Nanobody design against a bacterial DUF1795 domain-containing protein

Target sequence: MTHEQHMILLKQHGQTAMGFDQDKAQHHFTLTANGGIIQVTALNPADQMTRDAIQQHLQQIAVAFGRGDFDKPLVTHGEVPPGVSAMQRHKDEITYTYEPLDRGGLVLIATSNADALQAIHDFLQYQIREHATGESPTVQK

Starting nanobody, numbered sequentially along the chain: EVQLVESGGGLVQTGDSLRLSCAASGSIDNFLLTAWFRQAPGKQRELVARVIGEILPDYADFAKVRFTISRDTAKQTVYLQMSSLRPEDTAVYYCAVRTINGDYWGQGTQVTVSS

Folding the sequences together gives this model.
Amino acid sequence: MTHEQHMILLKQHGQTAMGFDQDKAQHHFTLTANGGIIQVTALNPADQMTRDAIQQHLQQIAVAFGRGDFDKPLVTHGEVPPGVSAMQRHKDEITYTYEPLDRGGLVLIATSNADALQAIHDFLQYQIREHATGESPTVQK
Amino acid sequence: EVQLVESGGGLVQTGDSLRLSCAASGSIDNFLLTAWFRQAPGKQRELVARVIGEILPDYADFAKVRFTISRDTAKQTVYLQMSSLRPEDTAVYYCAVRTINGDYWGQGTQVTVSS
């Protein structure tokens, strides 16, 4: 009985941390000249539940990152991702904007500060490697 | 202060093509989003197309096949190429830009598609 409750709680914590099944979603990370884009979409166009959960998660991420709160990435990866310390120091010089997409959404990251820009690029390159998403790790134009 | 000026609207026939232009005057820092919206009489304004982060185009379903958004960054100009126009495309078309400093809207350009 205690073992089953522990397994249920572990599944709940994983579900709560992301709010959607990662096997039903696709991540895409893009480095841009002024920052970058974090994009997540549902694999099935008809899966409204996954789409809505992705959108809620990305809205929460945009708010949290804007205030320097990177606790979700830390818990997810088991380490402080590259670039996070500098993004926290420069939080007042970085904007995080949520935008909906048909099957999910994105967070648009922008800065005019050169050190913050490099940190954002370091963070996104880490995300490309950790999620094995296959995008180019170079600035797209 | 940024001002946006749309041009290229007019009266055309079903099946025609038309290119709308939106030129920005003044200095625009840190573009976040550039978009075209439209509003037909008696209807709510709706998104037609946008470019997110200067690189990622995104289209409304009705526009995905027939319309193309593009930018000329050197001229601070955004275009909407419309082809295979239909009477239901009749609307005032608005250019909009979101920056770190706020949102800017043009005054609109009328597109009328006759049958």

Every structure and binding effect described here is a computer prediction, not a measurement.

Step 1. In the starting nanobody, R50 of CDR2 forms a salt bridge with target E99 and a hydrogen bond to the backbone of target P100, while G53 grazes target L108. What does R50K/G53S do? Prediction: The pair comes out behind, so the start remains the working design. K50 keeps both interactions, and S53 rests on target T32. Nanobody I52 and D58 gain contact with target I37 and L101, respectively, while nanobody I55 loses target T32. These shifts do not clearly explain the setback.

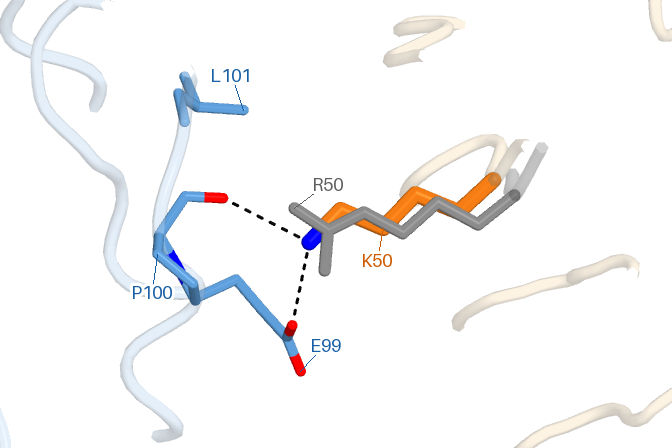
R50K beside target E99, P100 and L101, with the old side chain gray, the new one orange and target residues blue. In every panel, a dashed line is a polar contact in that particular model; the text follows the consensus of the predictions, so the two can differ.

Step 2. In CDR1, N30 brushes target N34, T111 and S112, and L33 lies against target E99. How does N30E/L33N fare? Prediction: It falls far behind and yields no reliable bound structure. A polar residue at 33 may give up useful packing, though the new charge at 30 could also be responsible.

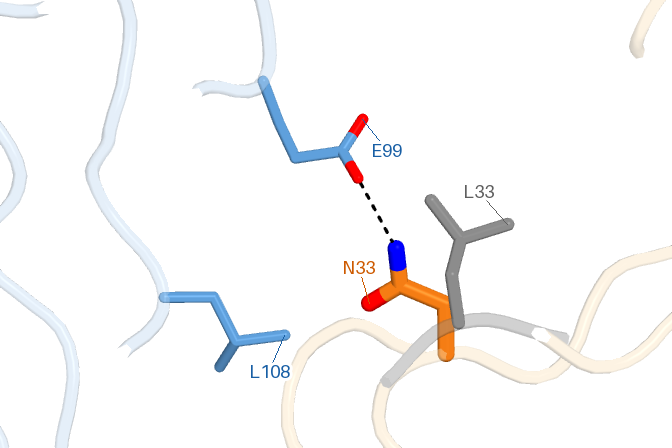
L33N with target E99 and L108.

Step 3. Along CDR2, R50 pairs with target E99, I55 packs against target T30, T32, I37 and K141, and L56 lightly touches target I37, Q39 and L106. What follows from R50K/I55W/L56Y? Prediction: Binding is predicted to weaken greatly, and the nanobody cannot be placed with confidence. Two adjacent aromatic rings may be too bulky, but their effect cannot be separated from that of K50.

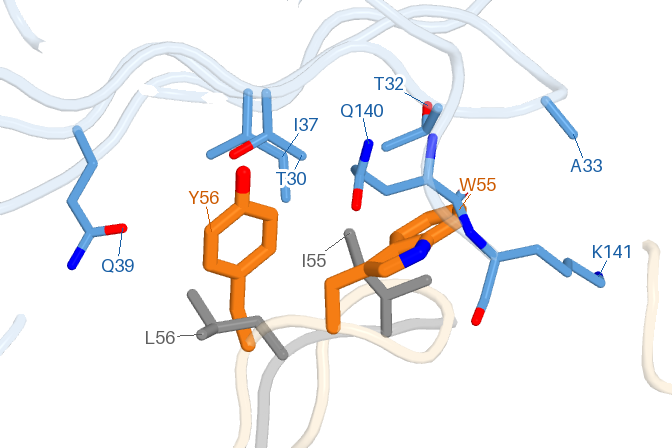
I55W/L56Y overlaid on the working design's pose, near target T30, T32, I37, Q39 and K141.

Step 4. Nanobody G53 skims target L108, while I55 covers target T30, T32, I37 and K141. Where does G53A/I55V leave the design? Prediction: It comes out about level and is not kept. A53 packs against target T32 and I37, and the shorter V55 against target Q140 and K141. The added methyl at 53 seems to cover some of the surface that position 55 vacates.

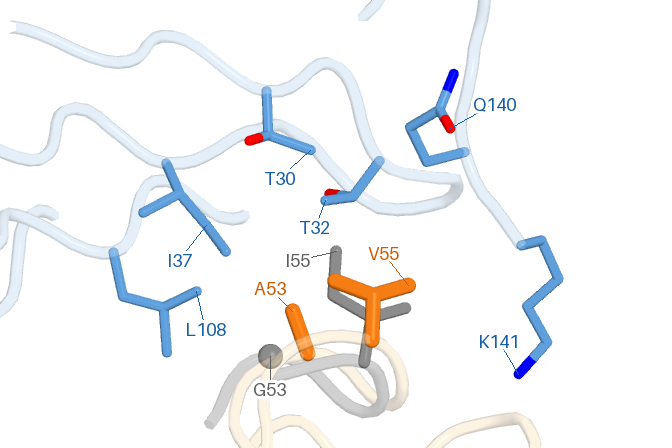
G53A/I55V among target T30, T32, I37, L108, Q140 and K141.

Step 5. In CDR2, I52 sits on target L106 and L108, E54 grazes target N34, and D58 grazes target P100 and L101. What is the effect of I52V/E54D/D58E? Prediction: The variant comes out far behind, without a dependable binding pose. Each substitution is conservative, but valine may reach the two target leucines less well, and altered acid lengths could add to the cost.

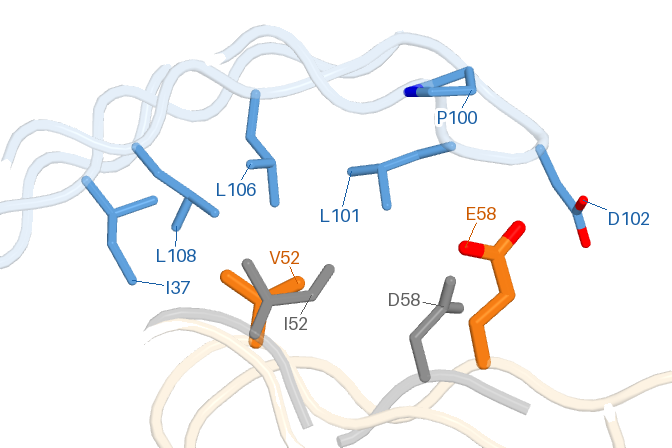
I52V/D58E near target P100, L101, D102, L106 and L108.

Step 6. Nanobody L33 and R50 both meet target E99, through packing and a salt bridge respectively, and G53 just reaches target L108. How does L33A/R50V/G53A compare? Prediction: It is predicted to weaken binding sharply, and no convincing complex emerges. Since A53 was tolerated in step 4, the likelier cause is the loss of packing at 33, of the salt bridge at 50, or both.

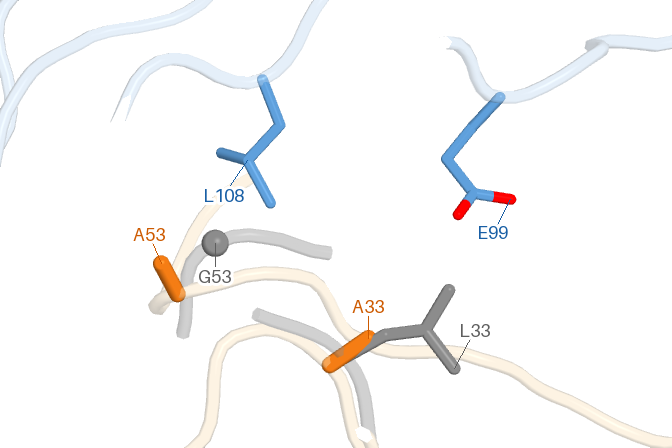
L33A/G53A overlaid on the working design's pose, with target E99 and L108.

Step 7. L33 in CDR1 rests against target E99, which also forms a salt bridge with R98 in CDR3. What happens with L33I/R98K? Prediction: The pair comes out ahead and becomes the working design. I33 keeps target E99 and adds target L108, while K98 gives up the bridge and only brushes target T97 and E99. Extra hydrophobic packing may outweigh the lost charge pair, although neither substitution is tested alone.

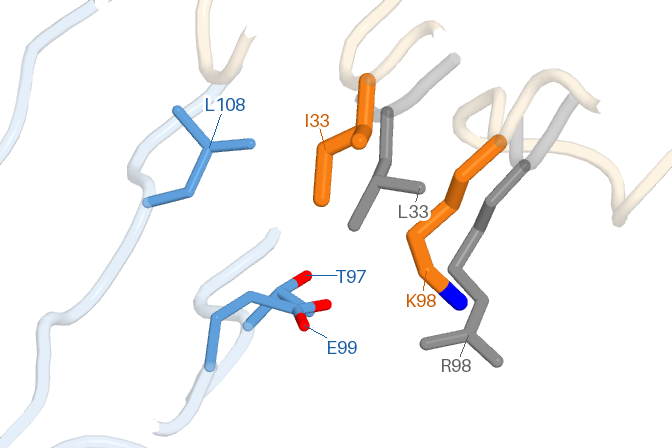
L33I/R98K with target T97, E99 and L108.

Step 8. L56 in CDR2 makes slight contact with target I37, Q39 and L106, as does I100 in CDR3 with target T95 and A110. What does L56I/I100L bring? Prediction: Computed binding is essentially unchanged, and the pair is set aside. I56 settles against target I37 and L106, and L100 against target A110, T111 and S112. However, nanobody I55 loses target T32, I37 and K141, so the gains and losses may cancel.

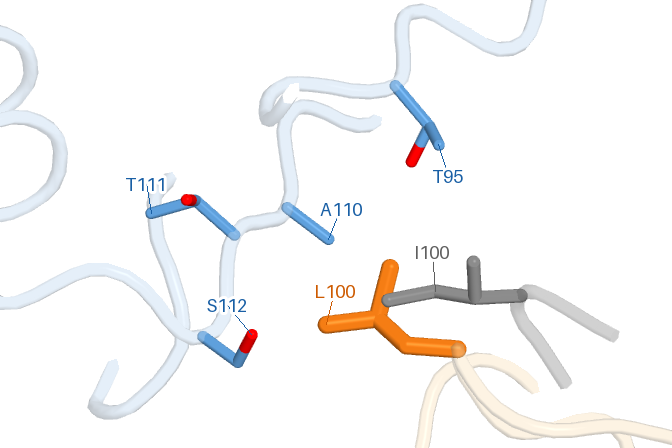
I100L beside target T95, A110, T111 and S112.

Step 9. I28 in CDR1 has no lasting contact with the target, and L56 again grazes target I37, Q39 and L106. How does I28L/L56I turn out? Prediction: It finishes roughly even with the working design, which stays. L28 also finds no steady partner. I56 packs as in step 8 and nanobody I55 loses the same contacts, suggesting that these neighbors compete for space. Nanobody L32 gains target N34 and nanobody I52 gains target E99, but nanobody D58 nears the like-charged target D102.

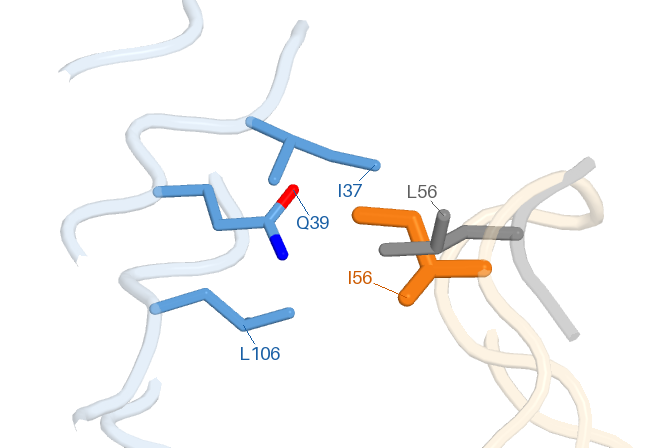
L56I with target I37, Q39 and L106.

Step 10. Nanobody I33 packs against target E99 and L108, I55 against target T30, T32, I37, Q140 and K141, and K98 skims target T97 and E99. What comes of I33V/I55T/K98F? Prediction: It drops far behind, with no trustworthy placement on the target. Trimming two packing residues, and making one of them polar, may remove too much nonpolar contact. The ring at 98 could also fit poorly.

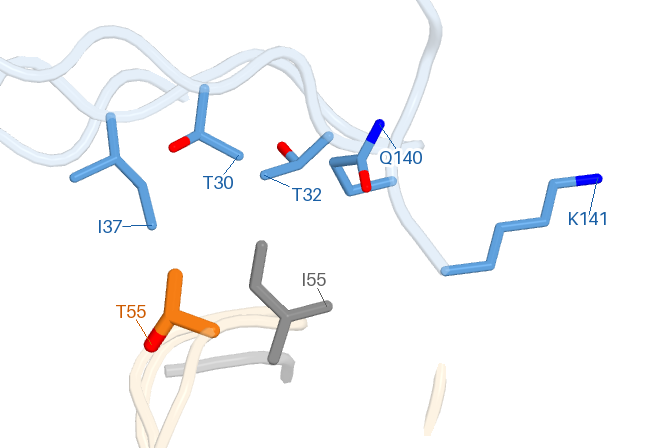
I55T overlaid on the working design's pose, among target T30, T32, I37, Q140 and K141.

Step 11. Nanobody L32 now lies on target A110, R50 holds target E99 and the P100 backbone, and L56 brushes target I37, Q39 and L106. What does L32V/R50G/L56Q do? Prediction: A large weakening of binding is predicted, and the bound arrangement becomes uncertain. Glycine cannot supply arginine's side-chain interactions, a plausible cause, but the shorter residue at 32 and the polar one at 56 may contribute.

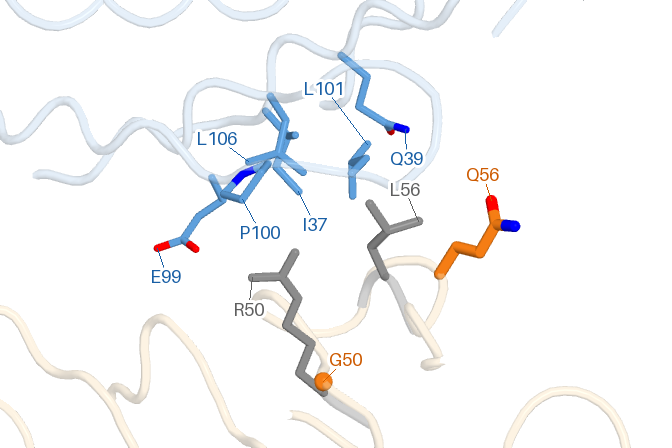
R50G/L56Q overlaid on the working design's pose, near target I37, Q39, E99, P100 and L106.

Step 12. In CDR2, G53 lies in light contact with target T32, I37 and L108, while Y59 has no consistent target partner. How does G53R/Y59I fare? Prediction: This variant lands far behind and has no well-defined pose. A site that accepted alanine may lack room for a long, charged arginine. Replacing Y59 could also disturb the nanobody's own structure.

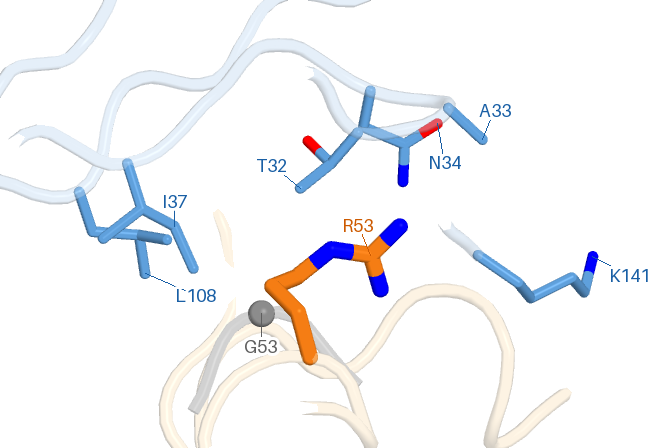
G53R near target T32, N34, I37 and L108.

Step 13. Nanobody E54 grazes target N34, L56 grazes target I37, Q39 and L106, and I100 grazes target T95 and A110. What is the result of E54G/L56I/I100L? Prediction: The combination is predicted to strengthen binding, and all three substitutions enter the working design. I56 and L100 pack as in step 8, and G54 just touches target K141. Nanobody I55 loses target T32 and I37, and nanobody D58 approaches target D102. Only E54G distinguishes this variant from step 8, so it appears to tip the balance in this setting. The contacts do not show why, though glycine may let the loop bend more comfortably.

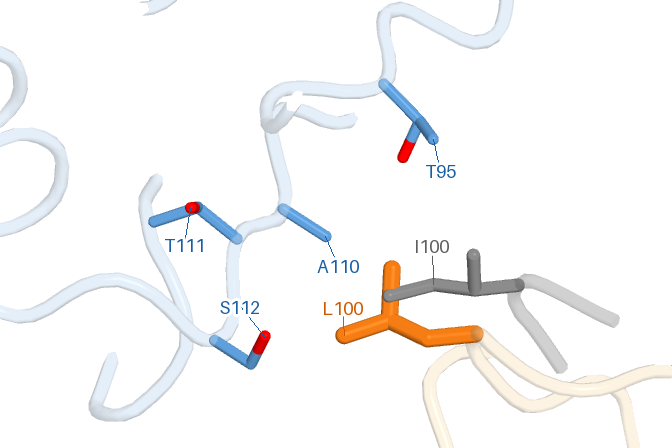
I100L with target T95, A110, T111 and S112.

Step 14. Nanobody G54 lightly touches target K141, and L100 lies across target A110, T111 and S112. Where does G54M/L100Y leave the design? Prediction: It comes out far behind. M54 makes no stable target contact. Y100 keeps target A110 and hydrogen-bonds to the backbone of target T111, but no longer packs against T111 or S112. The new bond may not make up for the lost packing, the loss of glycine's flexibility, or both.

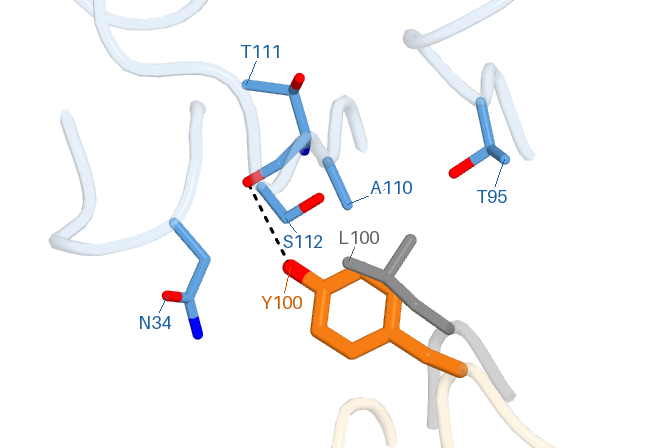
L100Y beside target N34, T95, A110, T111 and S112.

Step 15. Nanobody L32 contacts target N34 and A110, I33 contacts target E99 and L108, and G53 skims target T32, I37 and L108. What happens with L32F/I33F/G53W? Prediction: Binding is expected to weaken severely, with no credible docked structure. Three new aromatic side chains probably crowd the interface, though none can be blamed individually.

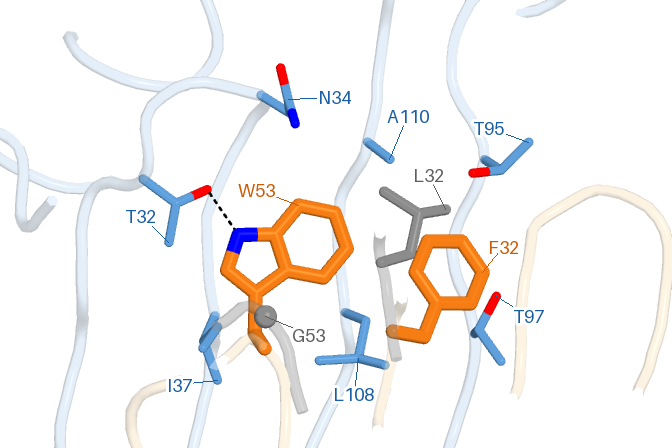
L32F/G53W near target T32, N34, I37, L108 and A110.

The best design overall is that of step 13, carrying L33I/E54G/L56I/R98K/I100L. It comes out ahead of the start in the prediction, and its modelled interface is moderately confident.

Final sequence: EVQLVESGGGLVQTGDSLRLSCAASGSIDNFLITAWFRQAPGKQRELVARVIGGIIPDYADFAKVRFTISRDTAKQTVYLQMSSLRPEDTAVYYCAVKTLNGDYWGQGTQVTVSS

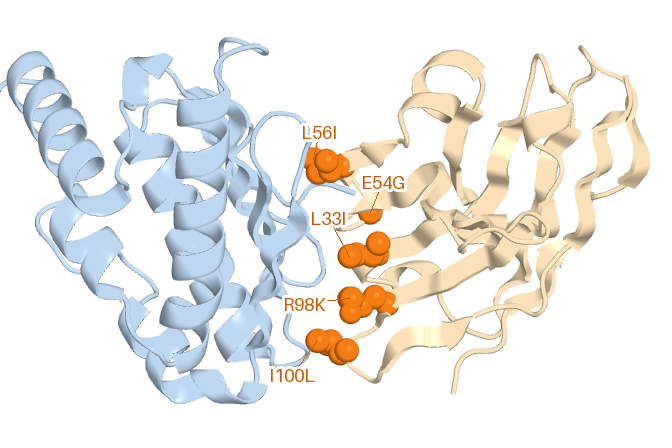
The final complex, with the target pale blue, the nanobody pale orange and side chains that differ from the start as orange spheres.

For this target, the predictions favor medium-sized aliphatic side chains against its strands. Nanobody I33 and I52 cover target L108 and E99, while I52 and I56 share target L106, and I56 also reaches target I37. Nanobody L32 and L100 flank target A110 and extend to nearby loop residues, and I55 retains target Q140. Among polar contacts, the predictions favor keeping nanobody R50 against target E99 and the P100 backbone, along with the salt bridge from framework K64 to target D102. The bridge from nanobody position 98 appears dispensable alongside I33.

In CDR2, the predictions favor glycine at 54 together with I56 and L100, and a small residue, glycine or perhaps alanine, at 53. They argue against bulky residues at 53, aromatic rings at the packing positions, polar replacements at 33, 55 and 56, and removing the positive charge at 50, although all of these were tried only alongside other substitutions. Nanobody D58 and D61 remain near target D102, so more negative charge there is also likely to be unfavorable.